# Designing a minibinder against a DUF4352 protein

The target is a DUF4352 domain-containing protein from Lacinutrix.

Target sequence: MKKLAILLFFITASVMAQKKEKIDRDQLYSYSENLEFTIYKIGRTRMTNRGNVNYVAEKGKRFISMMFQFKNNSSEKQIIDFANIQLVDKDQNLIKIDMVVKALKLTSKLNRYEQSLKGNKKRIFAVEFEIPIDKKEKISALKVKGKIIELVYK

Starting binder: MSNLEKVFKDYKEVLSLNDKKDPQDDEMAKLILEVVDFVDAHPPSKWTDEHFDEFRKLLKKMKDRIESN

Modelled complex:
Amino acid sequence: MKKLAILLFFITASVMAQKKEKIDRDQLYSYSENLEFTIYKIGRTRMTNRGNVNYVAEKGKRFISMMFQFKNNSSEKQIIDFANIQLVDKDQNLIKIDMVVKALKLTSKLNRYEQSLKGNKKRIFAVEFEIPIDKKEKISALKVKGKIIELVYK
Amino acid sequence: MSNLEKVFKDYKEVLSLNDKKDPQDDEMAKLILEVVDFVDAHPPSKWTDEHFDEFRKLLKKMKDRIESN
Repeated sequence: MKKLAILLFFITASVMAQKKEKIDRDQLYSYSENLEFTIYKIGRTRMTNRGNVNYVAEKGKRFISMMFQFKNNSSEKQIIDFANIQLVDKDQNLIKIDMVVKALKLTSKLNRYEQSLKGNKKRIFAVEFEIPIDKKEKISALKVKGKIIELVYK
Repeated sequence: MSNLEKVFKDYKEVLSLNDKKDPQDDEMAKLILEVVDFVDAHPPSKWTDEHFDEFRKLLKKMKDRIESN
């Protein structure tokens, strides 16, 4: 089906939201001493597919996705553990990542939270957060390795 | 062969090459984001022949980058 082929070219799990916030794509965030990232895109969708099961968010809610660009500034292989990244909602609840997709890889659903990144390399990941939030809620923060990081918008 | 079939063939070739040589460099990251921006700007359901050609050029740049490494 033509729509499936087009979805493969997105490389991300994000689905078109009705409104998109203008995240500052140039803002650097720290994951660890040697791993930094930017957020290129934040997506909102009512429907998502996980393990051949379709999930539909409650009316007025959206599943959140993000596209990260990670850079390893060391000469050594580093590990990104996406279990250490949670979305912080307006009520300070933590929402874990449920799915990680690597750019230009066929593996989309193995729930592989640990991802390696070779020394001095850069890689793009798309993630989906497990629990939907209010469709109009601004995404203000992530919790990364226990530390709250406020997101910067333009 | 239809434009969509041509794009799909080119995309599968890039995936296959990237599986072997995965450059993980700044240029590949840039090209991936150019593809993301292209699809955001031009919904695939509305692609003209020119859009298919432009997308295939992006795929070719990816292929060339992978093969040069």

Every structure and change in binding described here is a computed prediction, not a measurement.

## The binder's helices and the target's strands

The first variant makes three binder mutations: A to D at position 29, L to F at 33 and L to M at 59. The predicted interface becomes stronger. In helix 2, A29 gives up packing on target K122, while D29 hydrogen-bonds to target Q69 and rests on I124. L33 touches target Y40 and I124; the larger F33 also reaches M67 and Q69. Position 59 makes no steady contact either way. Fuller coverage of the strands plausibly helps, though no mutation is tested alone. This variant becomes the reference, the best design so far, on which the next is built.

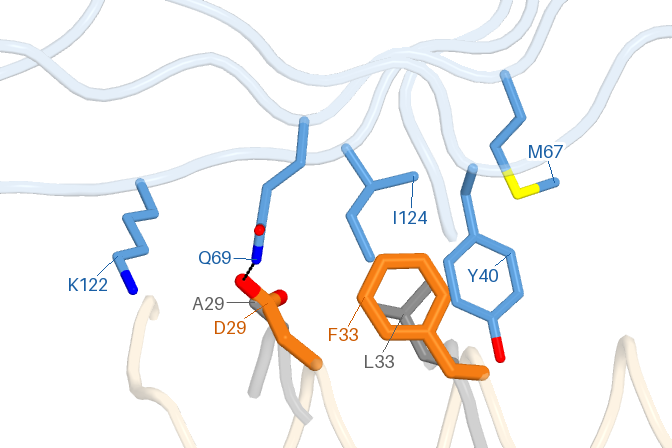
L to F at 33 and A to D at 29 near target Y40, M67, Q69, K122 and I124, with old side chains gray, new ones orange and target residues blue. Dashes in these pictures mark polar contacts in a single prediction; only those that persist from model to model count as bonds in the text.

Against the reference, L to A at position 17 likely wins on binding. Neither side chain at this helix 1 position steadily touches the target, so contacts do not explain the gain. A17 is carried forward.

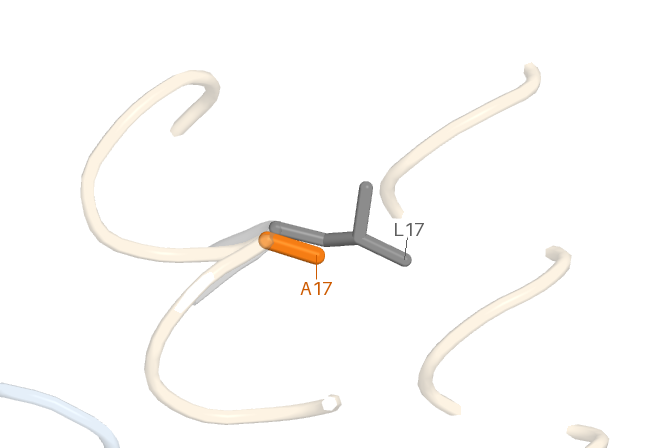
L to A at 17, with no target residue close enough to draw.

For F to M at position 33, D to L at 37 and D to T at 40, the predicted change in binding is a large decrease. No reliable pose emerges. In the reference, binder D37 forms a salt bridge with target R25 and a hydrogen bond with Y40, while binder D40 pairs with target K41. Losing both charges and the F33 ring probably undermines helix 2's hold. The reference stays.

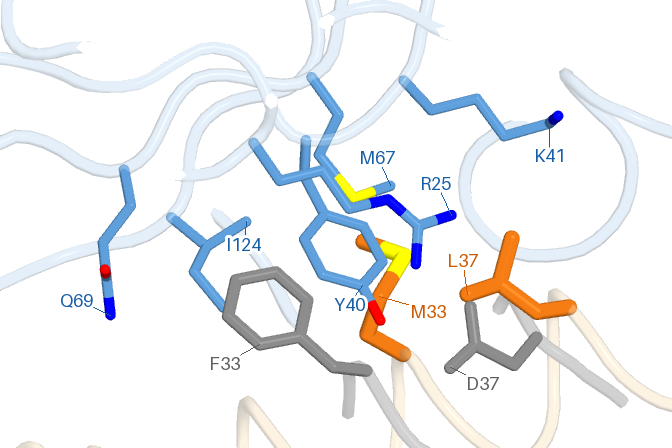
F to M at 33 and D to L at 37, overlaid on the reference pose near target R25, Y40, K41 and M67.

## Helix 1 and the loop around target L104

The model suggests that L to D at position 15, N to D at 18 and F to L at 33 leave affinity far lower. Binder L15 packs on target L104 and L106, and N18 hydrogen-bonds to the L104 backbone. Neither aspartate keeps a steady contact, L33 loses target M67 and Q69, and the binder docks differently. Negative charge seems ill suited to this leucine-rich loop. The variant is dropped.

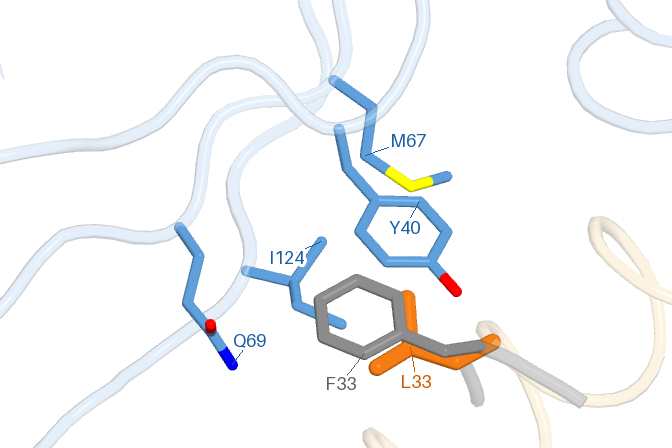
F to L at 33 beside target Y40, M67, Q69 and I124.

With L to H at position 15, S to D at 16 and M to P at 62, the predicted interface becomes much weaker. The model cannot place the binder confidently. Binder L15 and M62 both cover target L104, whereas S16 only grazes L106. Histidine is more polar than leucine, and proline may distort helix 3, so either could contribute. None is kept.

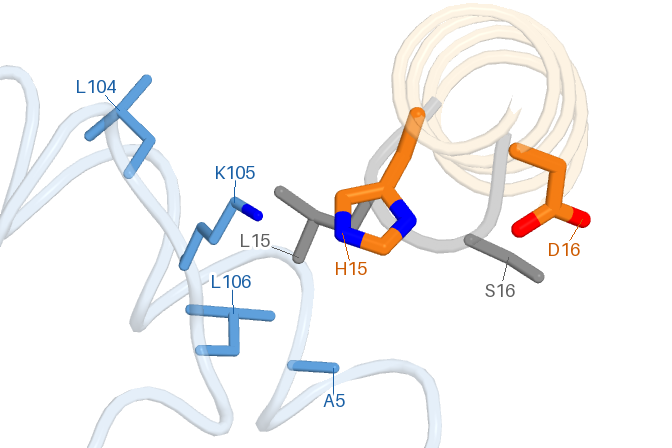
L to H at 15 and S to D at 16 near target A5, L104, K105 and L106.

K to Q at position 12 likely ties with the reference on binding. Neither residue contacts the target steadily. The pose shifts, with binder I32 gaining target A103 and binder Y11 losing I6, but the lysine's charge appears dispensable. K12 remains.

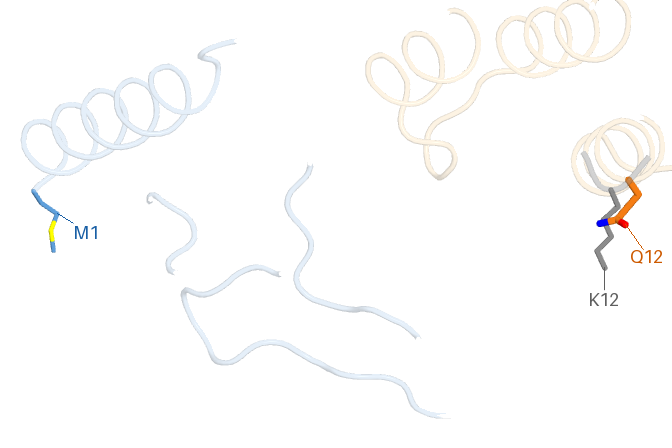
K to Q at 12 near target M1.

## The target's N-terminal helix

For D to E at position 19, V to A at 35 and P to M at 43, binding is predicted to increase. Binder V35 has no steady contact, yet the smaller A35 packs on target F9, as binder V36 and F55 now do. Position 19 trades a glancing contact with target K105 for one with L106, and position 43 has no steady partner. Alanine may make room for the F9 ring, though its effect is not isolated. All three mutations enter the reference.

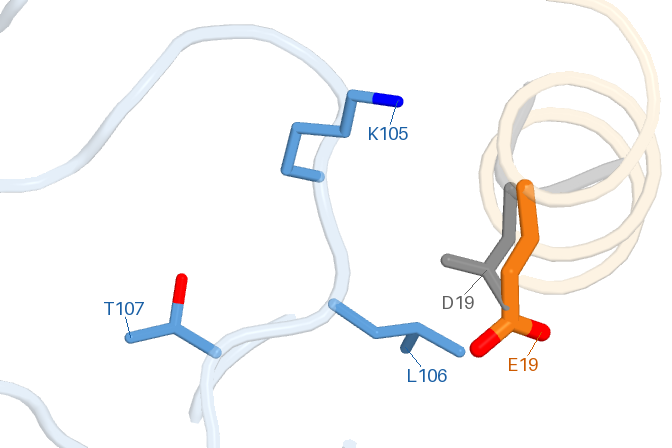
D to E at 19 beside target K105, L106 and T107.

The model suggests that K to Q at position 12, M to L at 28 and P to I at 44 leave affinity lower. Binder L28 packs on target L104, which M28 only brushes, but I44 loses the proline's packing on F10. Q12 loses a faint contact with target A5. Elsewhere, binder Y11 moves from target F9 to F10, and binder Q24 loses its hydrogen bond to R123. These rearrangements may outweigh the added packing. The reference stands.

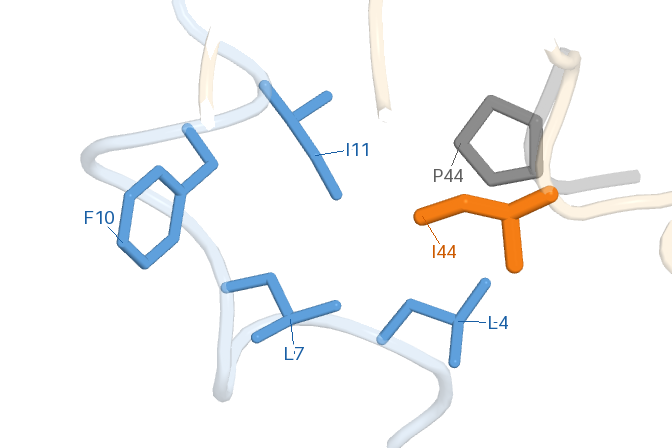
P to I at 44 near target L4, L7, F10 and I11.

Under Y to L at position 11, D to A at 37 and D to E at 40, the modelled interface becomes far weaker. No dependable pose is found. The binder loses the Y11 ring that lies on target F9 and the D37 carboxylate that engages R25 and Y40. E40 retains the charge facing target K41, but that does not rescue the combination, which is discarded.

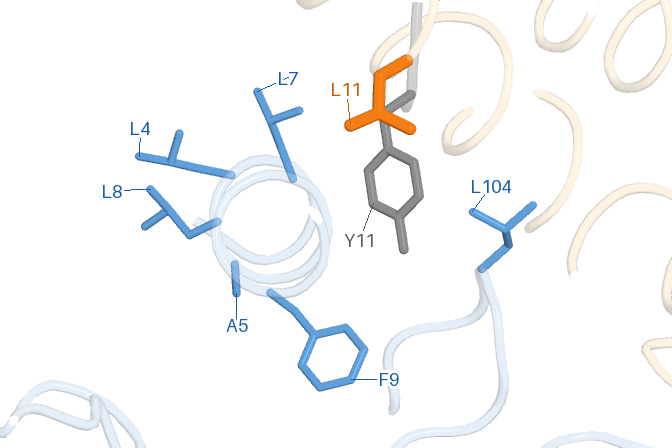
Y to L at 11 near target A5, L8, F9 and L104.

## Polar contacts along helices 1 and 2

Against the reference, K to R at position 12, F to Y at 33 and D to V at 37 likely lose heavily on binding. The binder's placement is again uncertain. R12 preserves the charge at a peripheral site, but Y33 adds a hydroxyl where phenylalanine packs, and V37 cannot pair with target R25. Every replacement of D37 so far has given this result, though always alongside other mutations. The reference is retained.

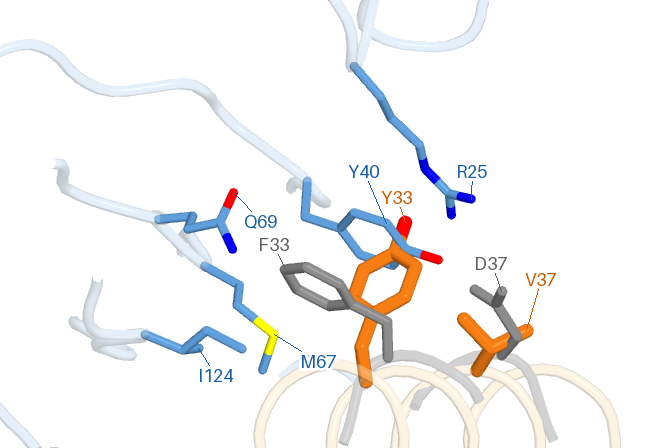
F to Y at 33 and D to V at 37, overlaid on the reference pose near target R25, Y40, M67 and Q69.

The predicted change for F to K at position 8, N to Q at 18 and D to S at 29 is a large drop in binding. Binder Q18 extends its hydrogen bonding from the target L104 backbone to A103 and K105. S29 keeps the bond to target Q69 but loses I124, and binder V14 and A35 lose target L104 and F9, respectively. Position 8 has no steady target contact, although F8 might support the binder's fold. Extra hydrogen bonds are no guarantee of improvement, and the variant is set aside.

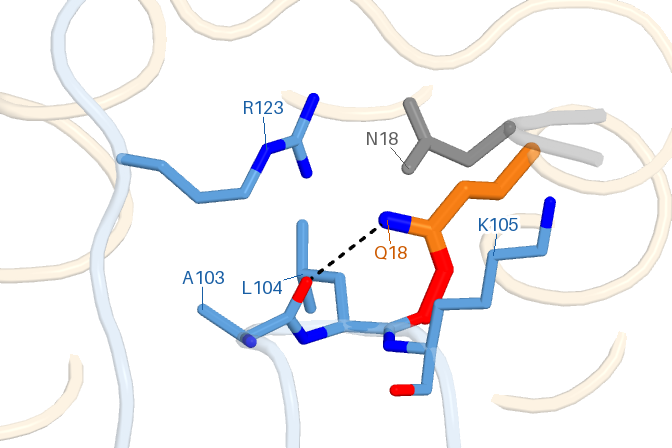
N to Q at 18 beside target A103, L104, K105 and R123.

The model suggests that Y to K at position 11, K to M at 12 and N to Q at 18 leave affinity much lower. It finds no convincing pose. Replacing the binder ring that packs on target F9 with a charge is a plausible cause, but the faint K12 contact with target A5 and the N18 bond to L104 are altered too. Nothing carries forward.

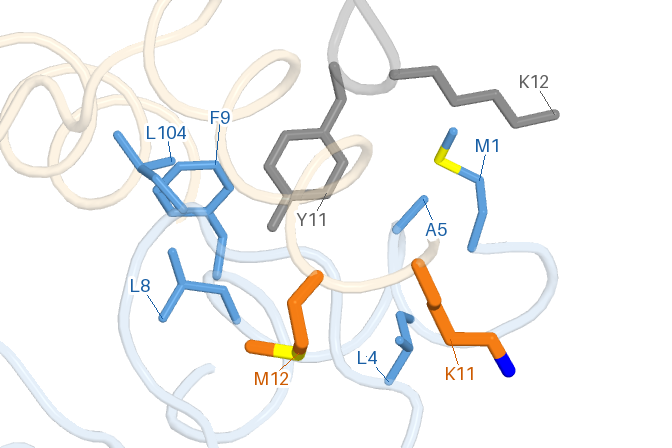
Y to K at 11 and K to M at 12, overlaid on the reference pose near target A5, L8, F9 and L104.

## Packing around target F9, F10 and L104

With P to I at position 44 alone, the predicted interface is neither stronger nor weaker. Both residues pack on target F10 from a binder loop, so this mutation by itself does not explain the earlier loss in combination. P44 stays.

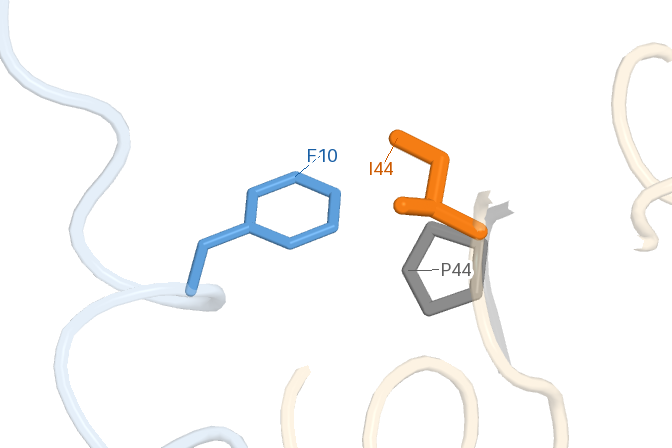
P to I at 44 beside target F10.

Y to F at position 11, D to E at 29 and F to L at 33 likely lose to the reference by a wide margin. Binder F11 lies on target I6 instead of F9. E29 bonds to the target I124 backbone instead of Q69, and L33 again falls short of M67 and Q69. The pose shifts, and binder V14 and N18 release target L104. Chemically modest mutations can apparently add up to a poor fit, and these are not kept.

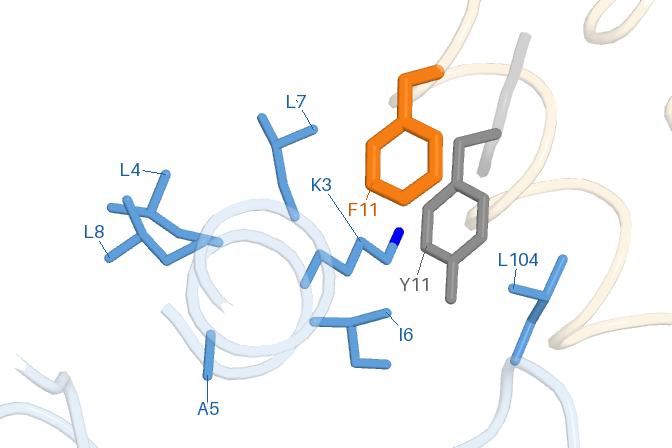
Y to F at 11 near target A5, I6, L8 and L104.

For M to L at position 28 alone, the prediction is a large decrease in binding. Leucine packs more fully on target L104, but the pose shifts: binder Y11 and A35 leave target F9, and Q24 loses its bond to R123. A branched side chain may fit less easily here than flexible methionine. The loss exceeds that of the earlier variant containing L28, so effects do not simply add. M28 is retained.

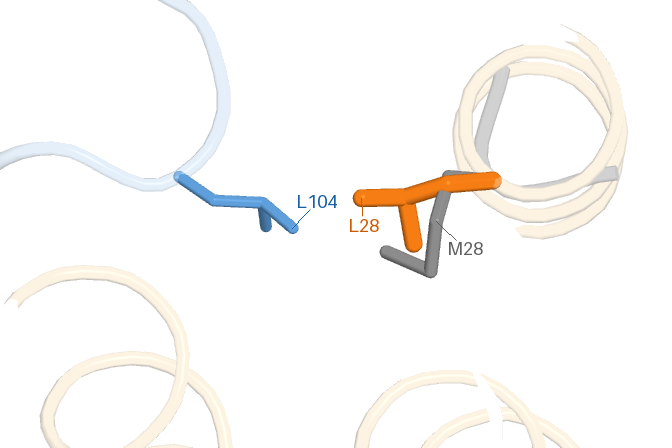
M to L at 28 beside target L104.

The model suggests that M to E at position 62 leaves affinity far lower. No trustworthy pose remains. From helix 3, binder M62 touches both target F9 and L104, and burying a carboxylate between these nonpolar groups is probably costly. The reference is unchanged.

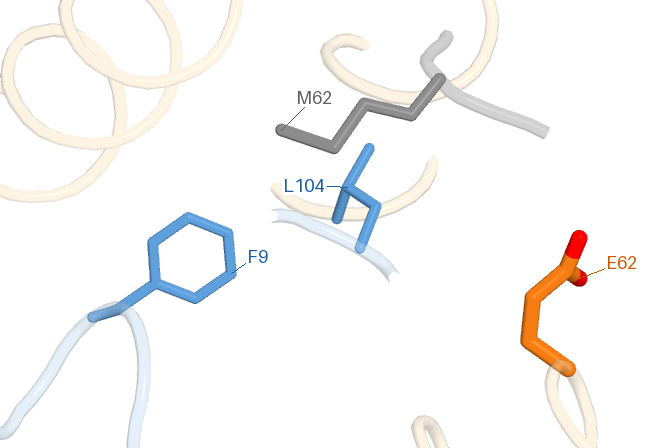
M to E at 62, overlaid on the reference pose beside target F9 and L104.

Under E to D at position 19, A to K at 35 and V to E at 39, the computed interface becomes much weaker. Binder D19 gains a hydrogen bond to the target L106 backbone. However, A35 and V39, which pack on target F9 and F10, give way to charged residues that merely skim F10. The pose shifts and neighbouring contacts with both rings disappear, suggesting that this patch prefers nonpolar partners. The variant is dropped.

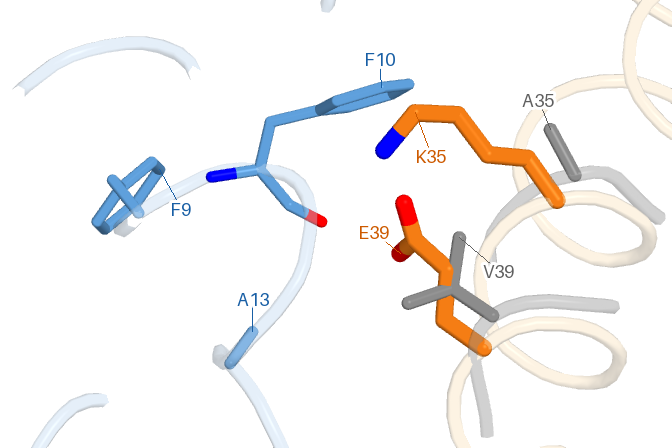
V to E at 39 and A to K at 35 near target F9, F10 and A13.

Against the reference, M to I at position 28 likely loses on binding. Like methionine, isoleucine only brushes target L104, yet binder Y11 and A35 move to target F10, and V36 also leaves F9. As with leucine, branching may disturb the packing indirectly. M28 stays.

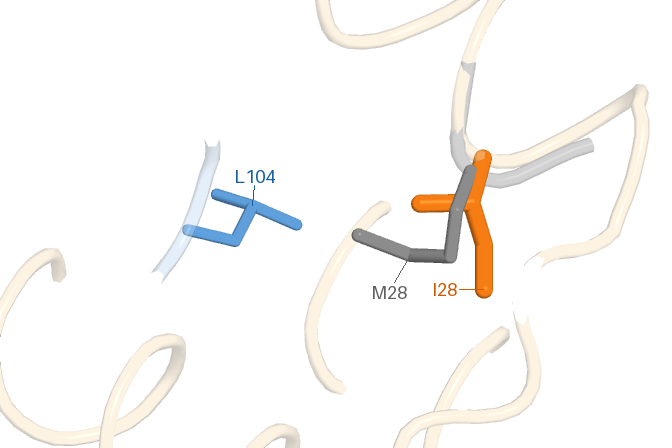
M to I at 28 beside target L104.

## The assembled interface

The best design is the seventh variant, predicted to bind far better than the start and modelled with a confident interface. It carries A17, E19, D29, F33, A35, M43 and M59.

Final binder: MSNLEKVFKDYKEVLSANEKKDPQDDEMDKLIFEAVDFVDAHMPSKWTDEHFDEFRKLMKKMKDRIESN

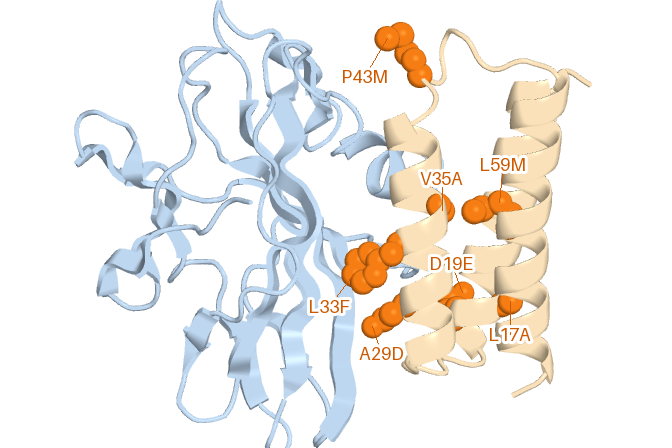
The final complex, with the target pale blue, the binder pale orange and side chains that differ from the start as orange spheres.

## What this target wants

The predictions favor nonpolar cover for target F9, F10 and L104. Binder Y11, I32, A35, V36, F55, M59 and M62 surround F9, while V39 and P44 meet F10. V14, L15, I32 and M62 cover L104, and N18 bonds to its backbone. Single mutations support methionine at binder positions 28 and 62, alanine over leucine at 17, and some freedom at 12 and 44.

Across the target's strands, the predictions favor phenylalanine at binder position 33 and aspartate at 29, facing Q69. Acidic residues complement the target's basic ones: binder D37 pairs with R25, D40 with K41, D22 with K105 and R123, and D26 with K122. These preferences rest on combined mutations or modelled contacts alone.

The predictions argue against charge at binder position 62 and branching at 28. Less directly, they disfavor charge at 11, 15, 35 and 39 and removal of D37. A new contact is worth judging by whether the rest of the interface stays in place.